Mutating a nanobody against an archaeal Lrp/AsnC regulator

An arginine, long and positively charged, sits on a helix beside a loop of mostly small or aliphatic residues. This patch belongs to the target, an Lrp/AsnC family transcriptional regulator from a Candidatus Bathyarchaeota archaeon. All structures and binding effects described here are predicted by computation, and none is measured.

Target sequence: MVHAFILVKSAPGKDKAVEGEVSKVKGVKETHPVTGPYDLVAIVEVSELKEIGNLVREKIRVIDGVIETLTLICVSC

Starting nanobody: QVQLQESGGGLVQAGGSLRLSCAASRSDITTYKVNWYRQPPGMQRELVATIFKSGSTYYADSVKGRFTISRDRARNTVYLQMNSLKPEDTGVYYCNALIGDLLTDPVGDYWGQGTQVTVSS

The two are predicted to dock like this:
Amino acid sequence: MVHAFILVKSAPGKDKAVEGEVSKVKGVKETHPVTGPYDLVAIVEVSELKEIGNLVREKIRVIDGVIETLTLICVSC
Amino acid sequence: QVQLQESGGGLVQAGGSLRLSCAASRSDITTYKVNWYRQPPGMQRELVATIFKSGSTYYADSVKGRFTISRDRARNTVYLQMNSLKPEDTGVYYCNALIGDLLTDPVGDYWGQGTQVTVSS
């Protein structure tokens, strides 16, 4: 299994809507609002590394209100 | 294959205006989420504006009230209208879009080659 943390930055006023939509994405196990330059951390688990890139582009970045993402691949999970 | 092309860059005096255009080969770019980024000299690329698939928009604080992102379905083009330009707005401007048919083609993350904007004082 491949584990990743997807940091998500939302447009102003969109934090709750974005969290709701991200939490529904297949492969997203948890979502947590966070402080700092990003608004949300999504904890993701998939079978193959390339599935992370596809999930981010096809399921997360397309969400209305998502303005940036940062993918952190867990190297020792 | 899809290619993005920016146009409309150039040299302009501070306080002036420019309109950047972004079009895609073989696709209607107005149906996708489109971003404008810029890269100031010697700095990293930064997000400037977004138009979402829904038509809602986002702007970086440094450009709010001066820049407007829009789309024209008749011309299959996304625009960045840049008013009240400042020397700090100088940089290479890139359009970026997520384009693809999830059923037949993978979603691709596409970038144009960039267009230079230079604002003189």

Numbering runs sequentially along each chain, without an antibody scheme. Mutations are always in the nanobody, and each round is compared with the parent, the best design so far.

Round 1 changes Lys33 to Thr in CDR1 and Leu98 to Tyr in CDR3. The starting design has no reliable placement on the target, so neither residue has a known partner. Taken together, the mutations appear to disfavor predicted binding. The variant is also unplaced, leaving no contacts to explain the drop, and the parent stays.

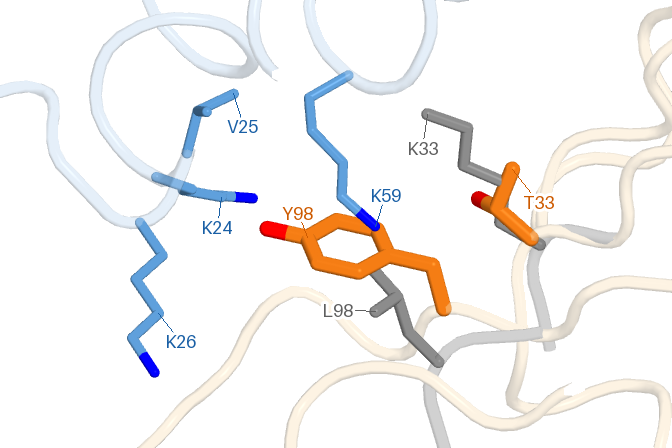
Lys33 to Thr and Leu98 to Tyr near target Lys24, Val25, Lys26 and Lys59, with the old binder laid onto the new pose; old side chains are gray, new ones orange and target residues blue. The close-ups each come from a single predicted structure, whose polar contacts are dashed; the discussion ignores those that don't recur across predictions.

Round 2 changes Gly108 to Glu in CDR3, again with no contacts to go on. With this mutation, predicted recognition of the target improves greatly. The nanobody now docks, and Glu108 forms a salt bridge with target Arg57. A carboxylate reaching that positive charge probably anchors the loop as glycine cannot. This becomes the parent.

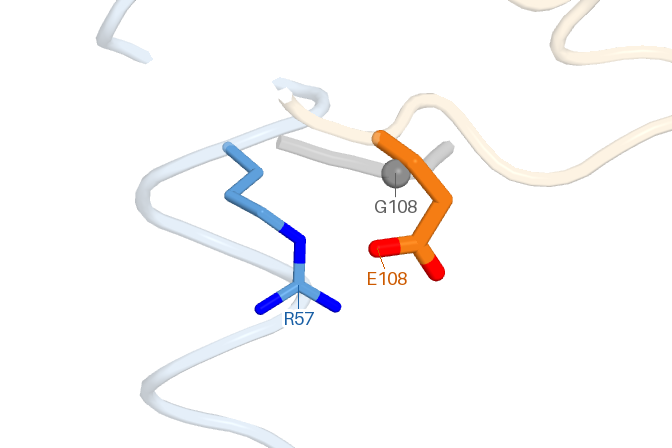
Gly108 to Glu, with target Arg57.

Round 3 changes Leu98 to Tyr alone. The leucine now rests against target Arg61 and Val62. The substitution sharply reduces predicted affinity. No dependable pose remains, perhaps because the loop as it stands cannot accommodate the ring. Leu98 stays.

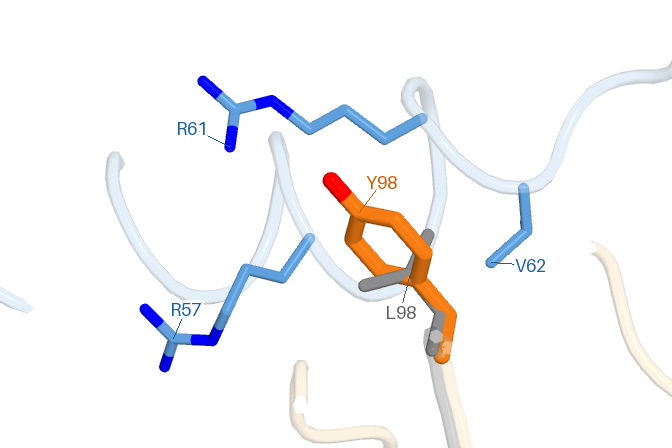
Leu98 to Tyr, with target Arg57, Arg61 and Val62.

Round 4 pairs Leu98 to Tyr with Leu102 to Ser, both in CDR3. Leu98 touches target Arg61 and Val62, and Leu102 touches target Glu58. This binder is predicted to outbind the parent. Tyr98 keeps the leucine's partners and adds target Arg57, while Ser102 makes no lasting contact and the nanobody's Asp109 loses a salt bridge with target Arg61. Only Ser102 separates this variant from round 3, so the smaller residue may let the loop seat the tyrosine. Serine is untested alone, and both mutations carry forward.

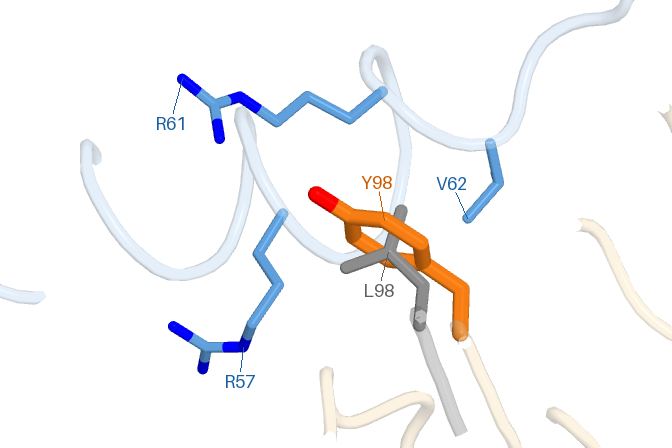
Leu98 to Tyr, with target Arg57, Arg61 and Val62.

Round 5 changes Tyr58 to Val in CDR2, where the ring lies against target Ala11, Pro12 and Ile67. The sequence containing Val58 is predicted to bind far more loosely. Its placement becomes uncertain, plausibly because valine is too short to cover this nonpolar patch. Tyr58 stays.

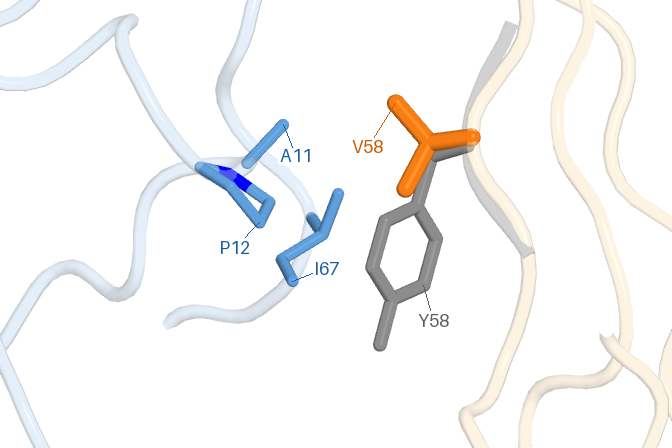
Tyr58 to Val, laid onto the parent's pose, with target Ala11, Pro12 and Ile67.

Round 6 changes Ser56 to Gly in CDR2 and Tyr98 to Val. Ser56 only grazes target Lys14 and Asp64, while Tyr98 lies along target Arg57, Arg61 and Val62. Together, the mutations appear to strongly disfavor predicted binding. The model no longer settles on a pose. Lost ring surface or a more flexible CDR2 could be responsible, and neither mutation is kept.

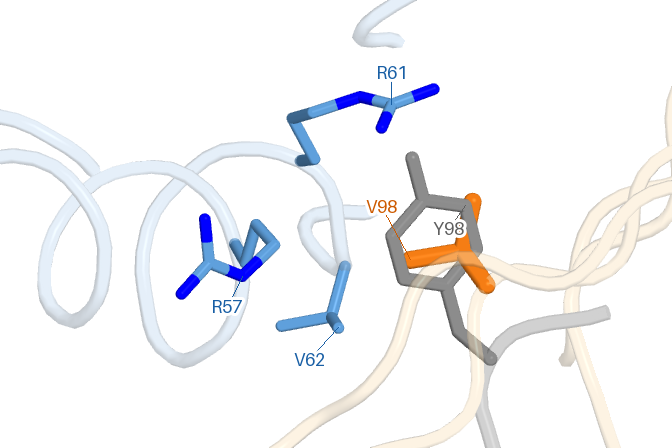
Tyr98 to Val, with target Arg57, Arg61 and Val62.

Round 7 changes Ser56 to Asn, at the same light contact with target Lys14 and Asp64. Should this mutation be made, recognition is expected to deteriorate. Asn56 does form a hydrogen bond with target Asp64, so the contacts do not explain the result. A new hydrogen bond need not be a net gain, and Ser56 stays.

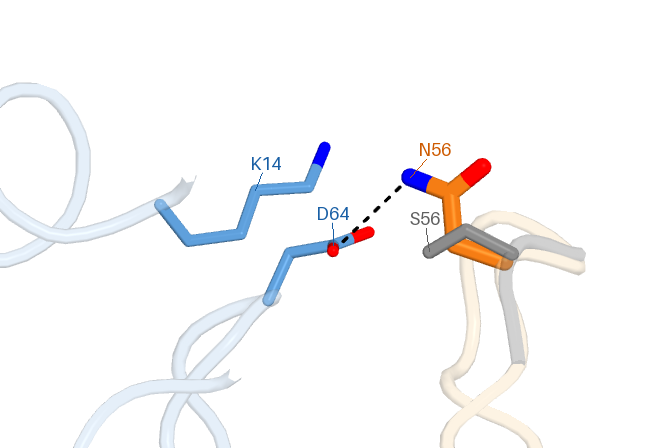
Ser56 to Asn, with target Lys14 and Asp64.

Round 8 changes Tyr58 to Trp and Tyr98 to Ser. Tyr58 covers target Ala11, Pro12 and Ile67, and Tyr98 covers target Arg57, Arg61 and Val62. The substitutions greatly reduce predicted affinity. The complex loses its defined arrangement. Tryptophan may be too bulky or serine too small, but the pair cannot distinguish these, and both tyrosines stay.

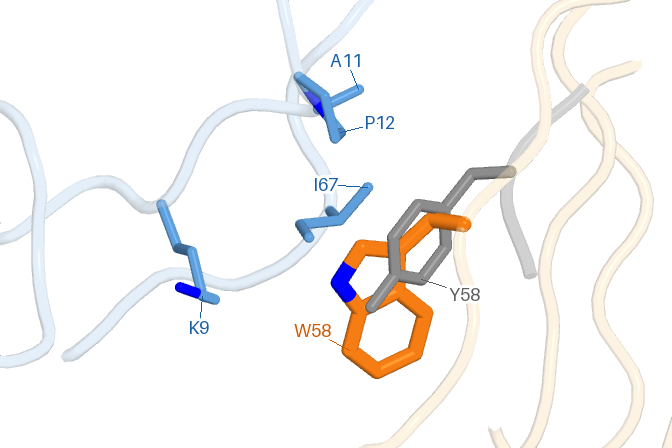
Tyr58 to Trp, with target Lys9, Ala11, Pro12 and Ile67.

Round 9 changes Tyr98 to Phe, removing just the hydroxyl from the residue against target Arg57, Arg61 and Val62. The binder with Phe98 is predicted to underperform the parent badly. The ring still meets target Arg61 and Val62 but no longer Arg57. The hydroxyl probably supplies reach and polarity near that arginine, although no hydrogen bond to it is evident. Tyr98 stays.

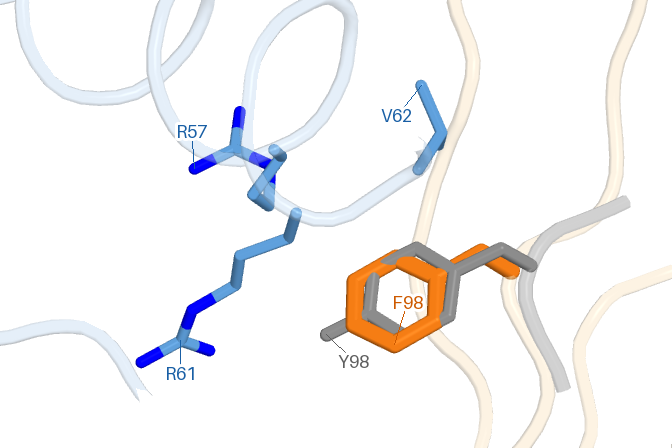
Tyr98 to Phe, with target Arg57, Arg61 and Val62.

Round 10 changes Phe52 to Leu in CDR2. The ring sits on the target loop at Asp64, Gly65 and Val66. The sequence containing Leu52 is expected to bind much more loosely. It cannot be placed reliably. Glycine leaves the target backbone exposed, and a flat ring likely fits there better than a branched chain. Phe52 stays.

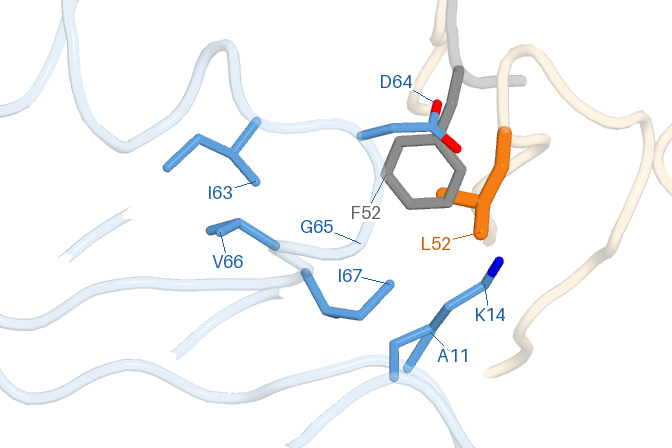
Phe52 to Leu, with target Ala11, Lys14 and Ile63 through Ile67.

Round 11 changes Val107 to Ile and Asp109 to Gly in CDR3. Val107 touches target Glu58, and Asp109 leans on target Arg57. Taken together, the mutations appear to weaken predicted binding severely. The pose shifts: Ile107 meets target Gly53 and makes a backbone hydrogen bond to target Arg61, while Gly109 has no stable partner. Tyr98 gains a hydrogen bond to target Arg61 but leaves target Val62. Ser102 gains a backbone hydrogen bond to target Arg57, and Leu103 reaches target Asn54. These gains apparently do not make up for the original fit. Neither mutation can be singled out, and neither is kept.

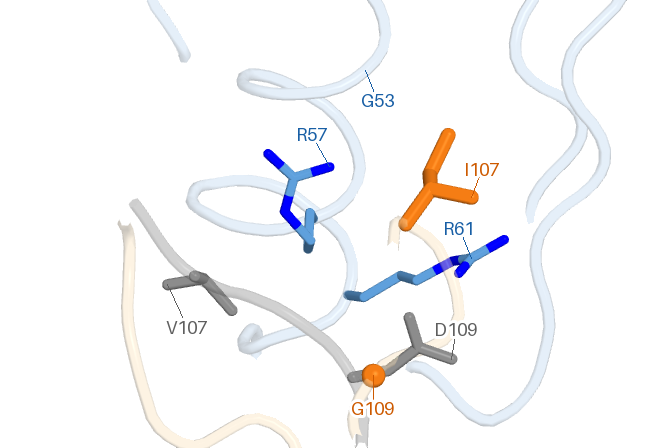
Val107 to Ile and Asp109 to Gly, with target Gly53, Arg57 and Arg61 and the old binder laid onto the new pose.

Round 12 changes Asp109 to Asn, beside target Arg57. With this mutation, predicted recognition deteriorates sharply. No trustworthy pose emerges. Asparagine has nearly the same shape, which suggests that negative charge matters near the target's arginines even without a salt bridge. Asp109 stays.

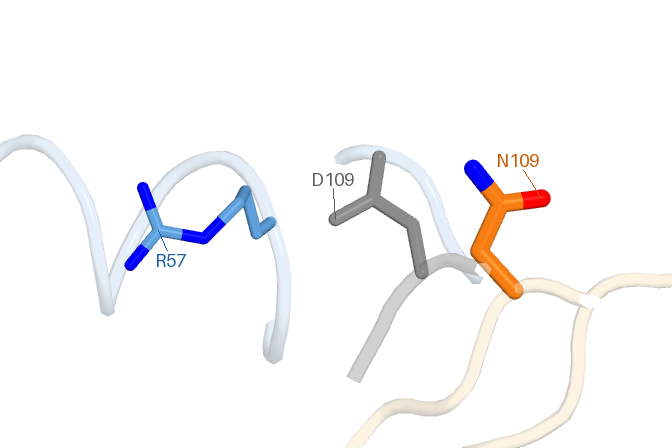
Asp109 to Asn, with target Arg57.

Round 13 combines Phe52 to Leu with Tyr98 to Trp. Phe52 rests on target Asp64, Gly65 and Val66, and Tyr98 on target Arg57, Arg61 and Val62. The substitutions lower predicted affinity by a wide margin. Docking is unresolved, as with Leu52 alone, so this says little about Trp98. The parent is unchanged.

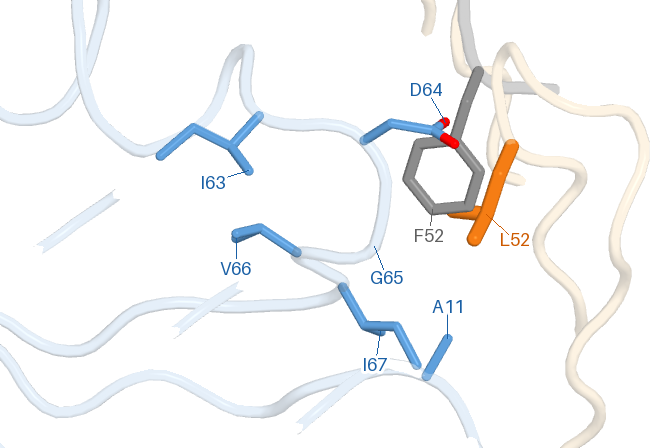
Phe52 to Leu, with target Ala11 and Ile63 through Ile67.

Round 14 changes Ser54 to Arg in CDR2. The serine holds target Asp64 through backbone and side-chain hydrogen bonding. The binder with Arg54 is predicted to fall far short of the parent. It finds no settled position. Although its charge complements aspartate, arginine is probably too long for this close contact. Ser54 stays.

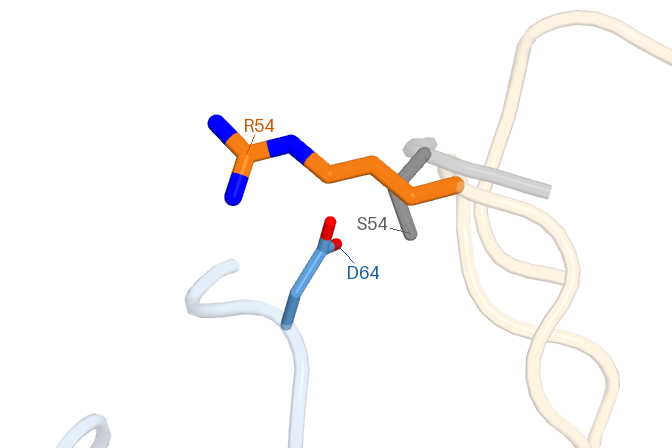
Ser54 to Arg, with target Asp64.

Round 15 changes Thr31 to Ile in CDR1, where the threonine has no consistent contact with the target. The sequence containing Ile31 is predicted to bind more tightly. Ile31 has no consistent contact either, but its neighbor Tyr32 now lies against target Val62. The effect seems indirect, perhaps through the shape of CDR1. This becomes the parent.

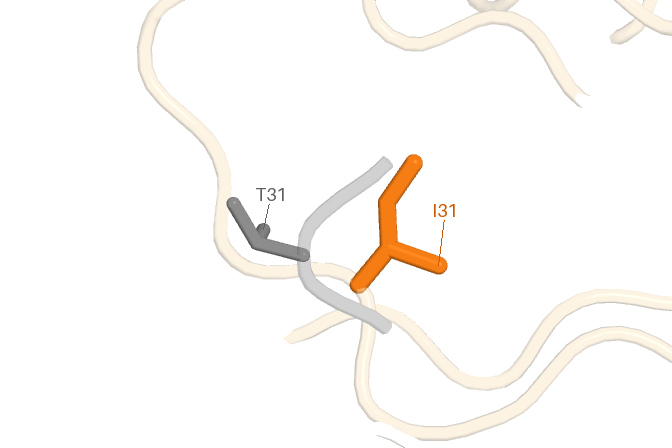
Thr31 to Ile, with the old binder laid onto the new pose and no target residue close enough to draw.

Round 16 changes Val107 to Trp. In this parent the valine touches target Glu58 and makes a backbone hydrogen bond to target Arg57. Taken on its own, the mutation appears to strongly disfavor predicted binding. The pose becomes indeterminate, likely because the large indole crowds the target helix. Val107 stays.

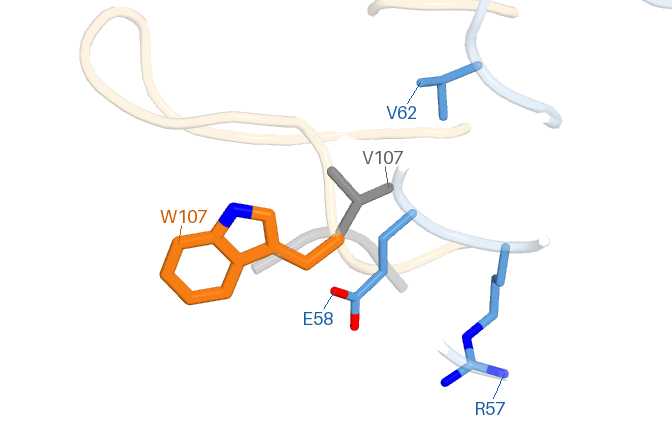
Val107 to Trp, with target Arg57, Glu58 and Val62.

Round 17 changes Tyr32 to Lys and Val107 to Ala. Tyr32 contacts target Val62, and Val107 engages target Arg57 and Glu58. Should both be made, recognition is expected to deteriorate greatly. Lys32 still reaches target Val62, but Ala107 only brushes its partners. Ser56 loses the hydrogen bond it makes to target Asp64 in this parent, and Tyr98 leaves target Arg57. The interface seems to loosen broadly, with neither mutation isolated as the cause, and the parent stays.

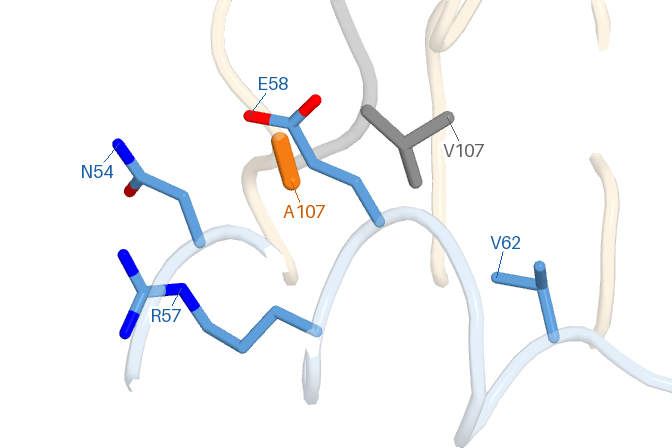
Val107 to Ala, with target Asn54, Arg57, Glu58 and Val62.

The best design is the one from round 15, carrying Thr31 to Ile, Leu98 to Tyr, Leu102 to Ser and Gly108 to Glu. It is predicted to bind far better than the start, with moderate confidence in the interface.

Final nanobody: QVQLQESGGGLVQAGGSLRLSCAASRSDITIYKVNWYRQPPGMQRELVATIFKSGSTYYADSVKGRFTISRDRARNTVYLQMNSLKPEDTGVYYCNAYIGDSLTDPVEDYWGQGTQVTVSS

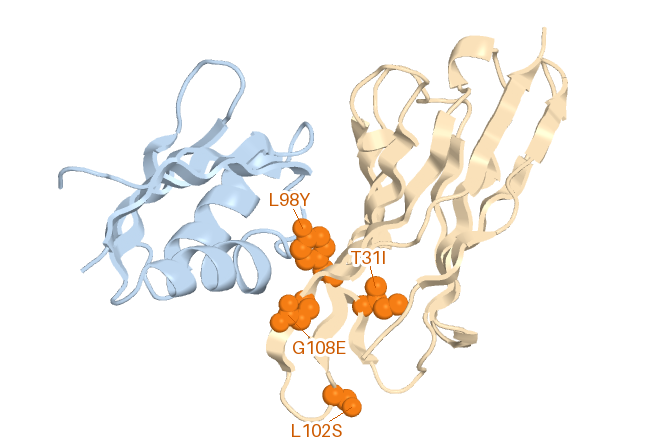
The final complex, with the target pale blue, the nanobody pale orange and side chains that differ from the start as orange spheres.

At the target helix, the predictions favor an acidic CDR3, with Glu108 pairing with target Arg57 and Asp109 keeping its charge. They favor Tyr98, in the company of Ser102, across target Arg57, Arg61 and Val62, and a compact Val107 against target Glu58.

Along the target loops, they favor Phe52 over Asp64, Gly65 and Val66, and Tyr58 over Ala11, Pro12 and the adjoining Ile67. The nanobody's small Ser54 and Ser56 hydrogen bond to target Asp64. In CDR1, Ile31 appears to help Tyr32 reach target Val62, while Lys33 hydrogen bonds to the target backbone at Arg61 and Val66.

The predictions weigh against replacing the rings at nanobody positions 52 and 58 with aliphatic chains, removing the hydroxyl at 98, neutralizing 109, or putting larger residues at 54, 56 or 107.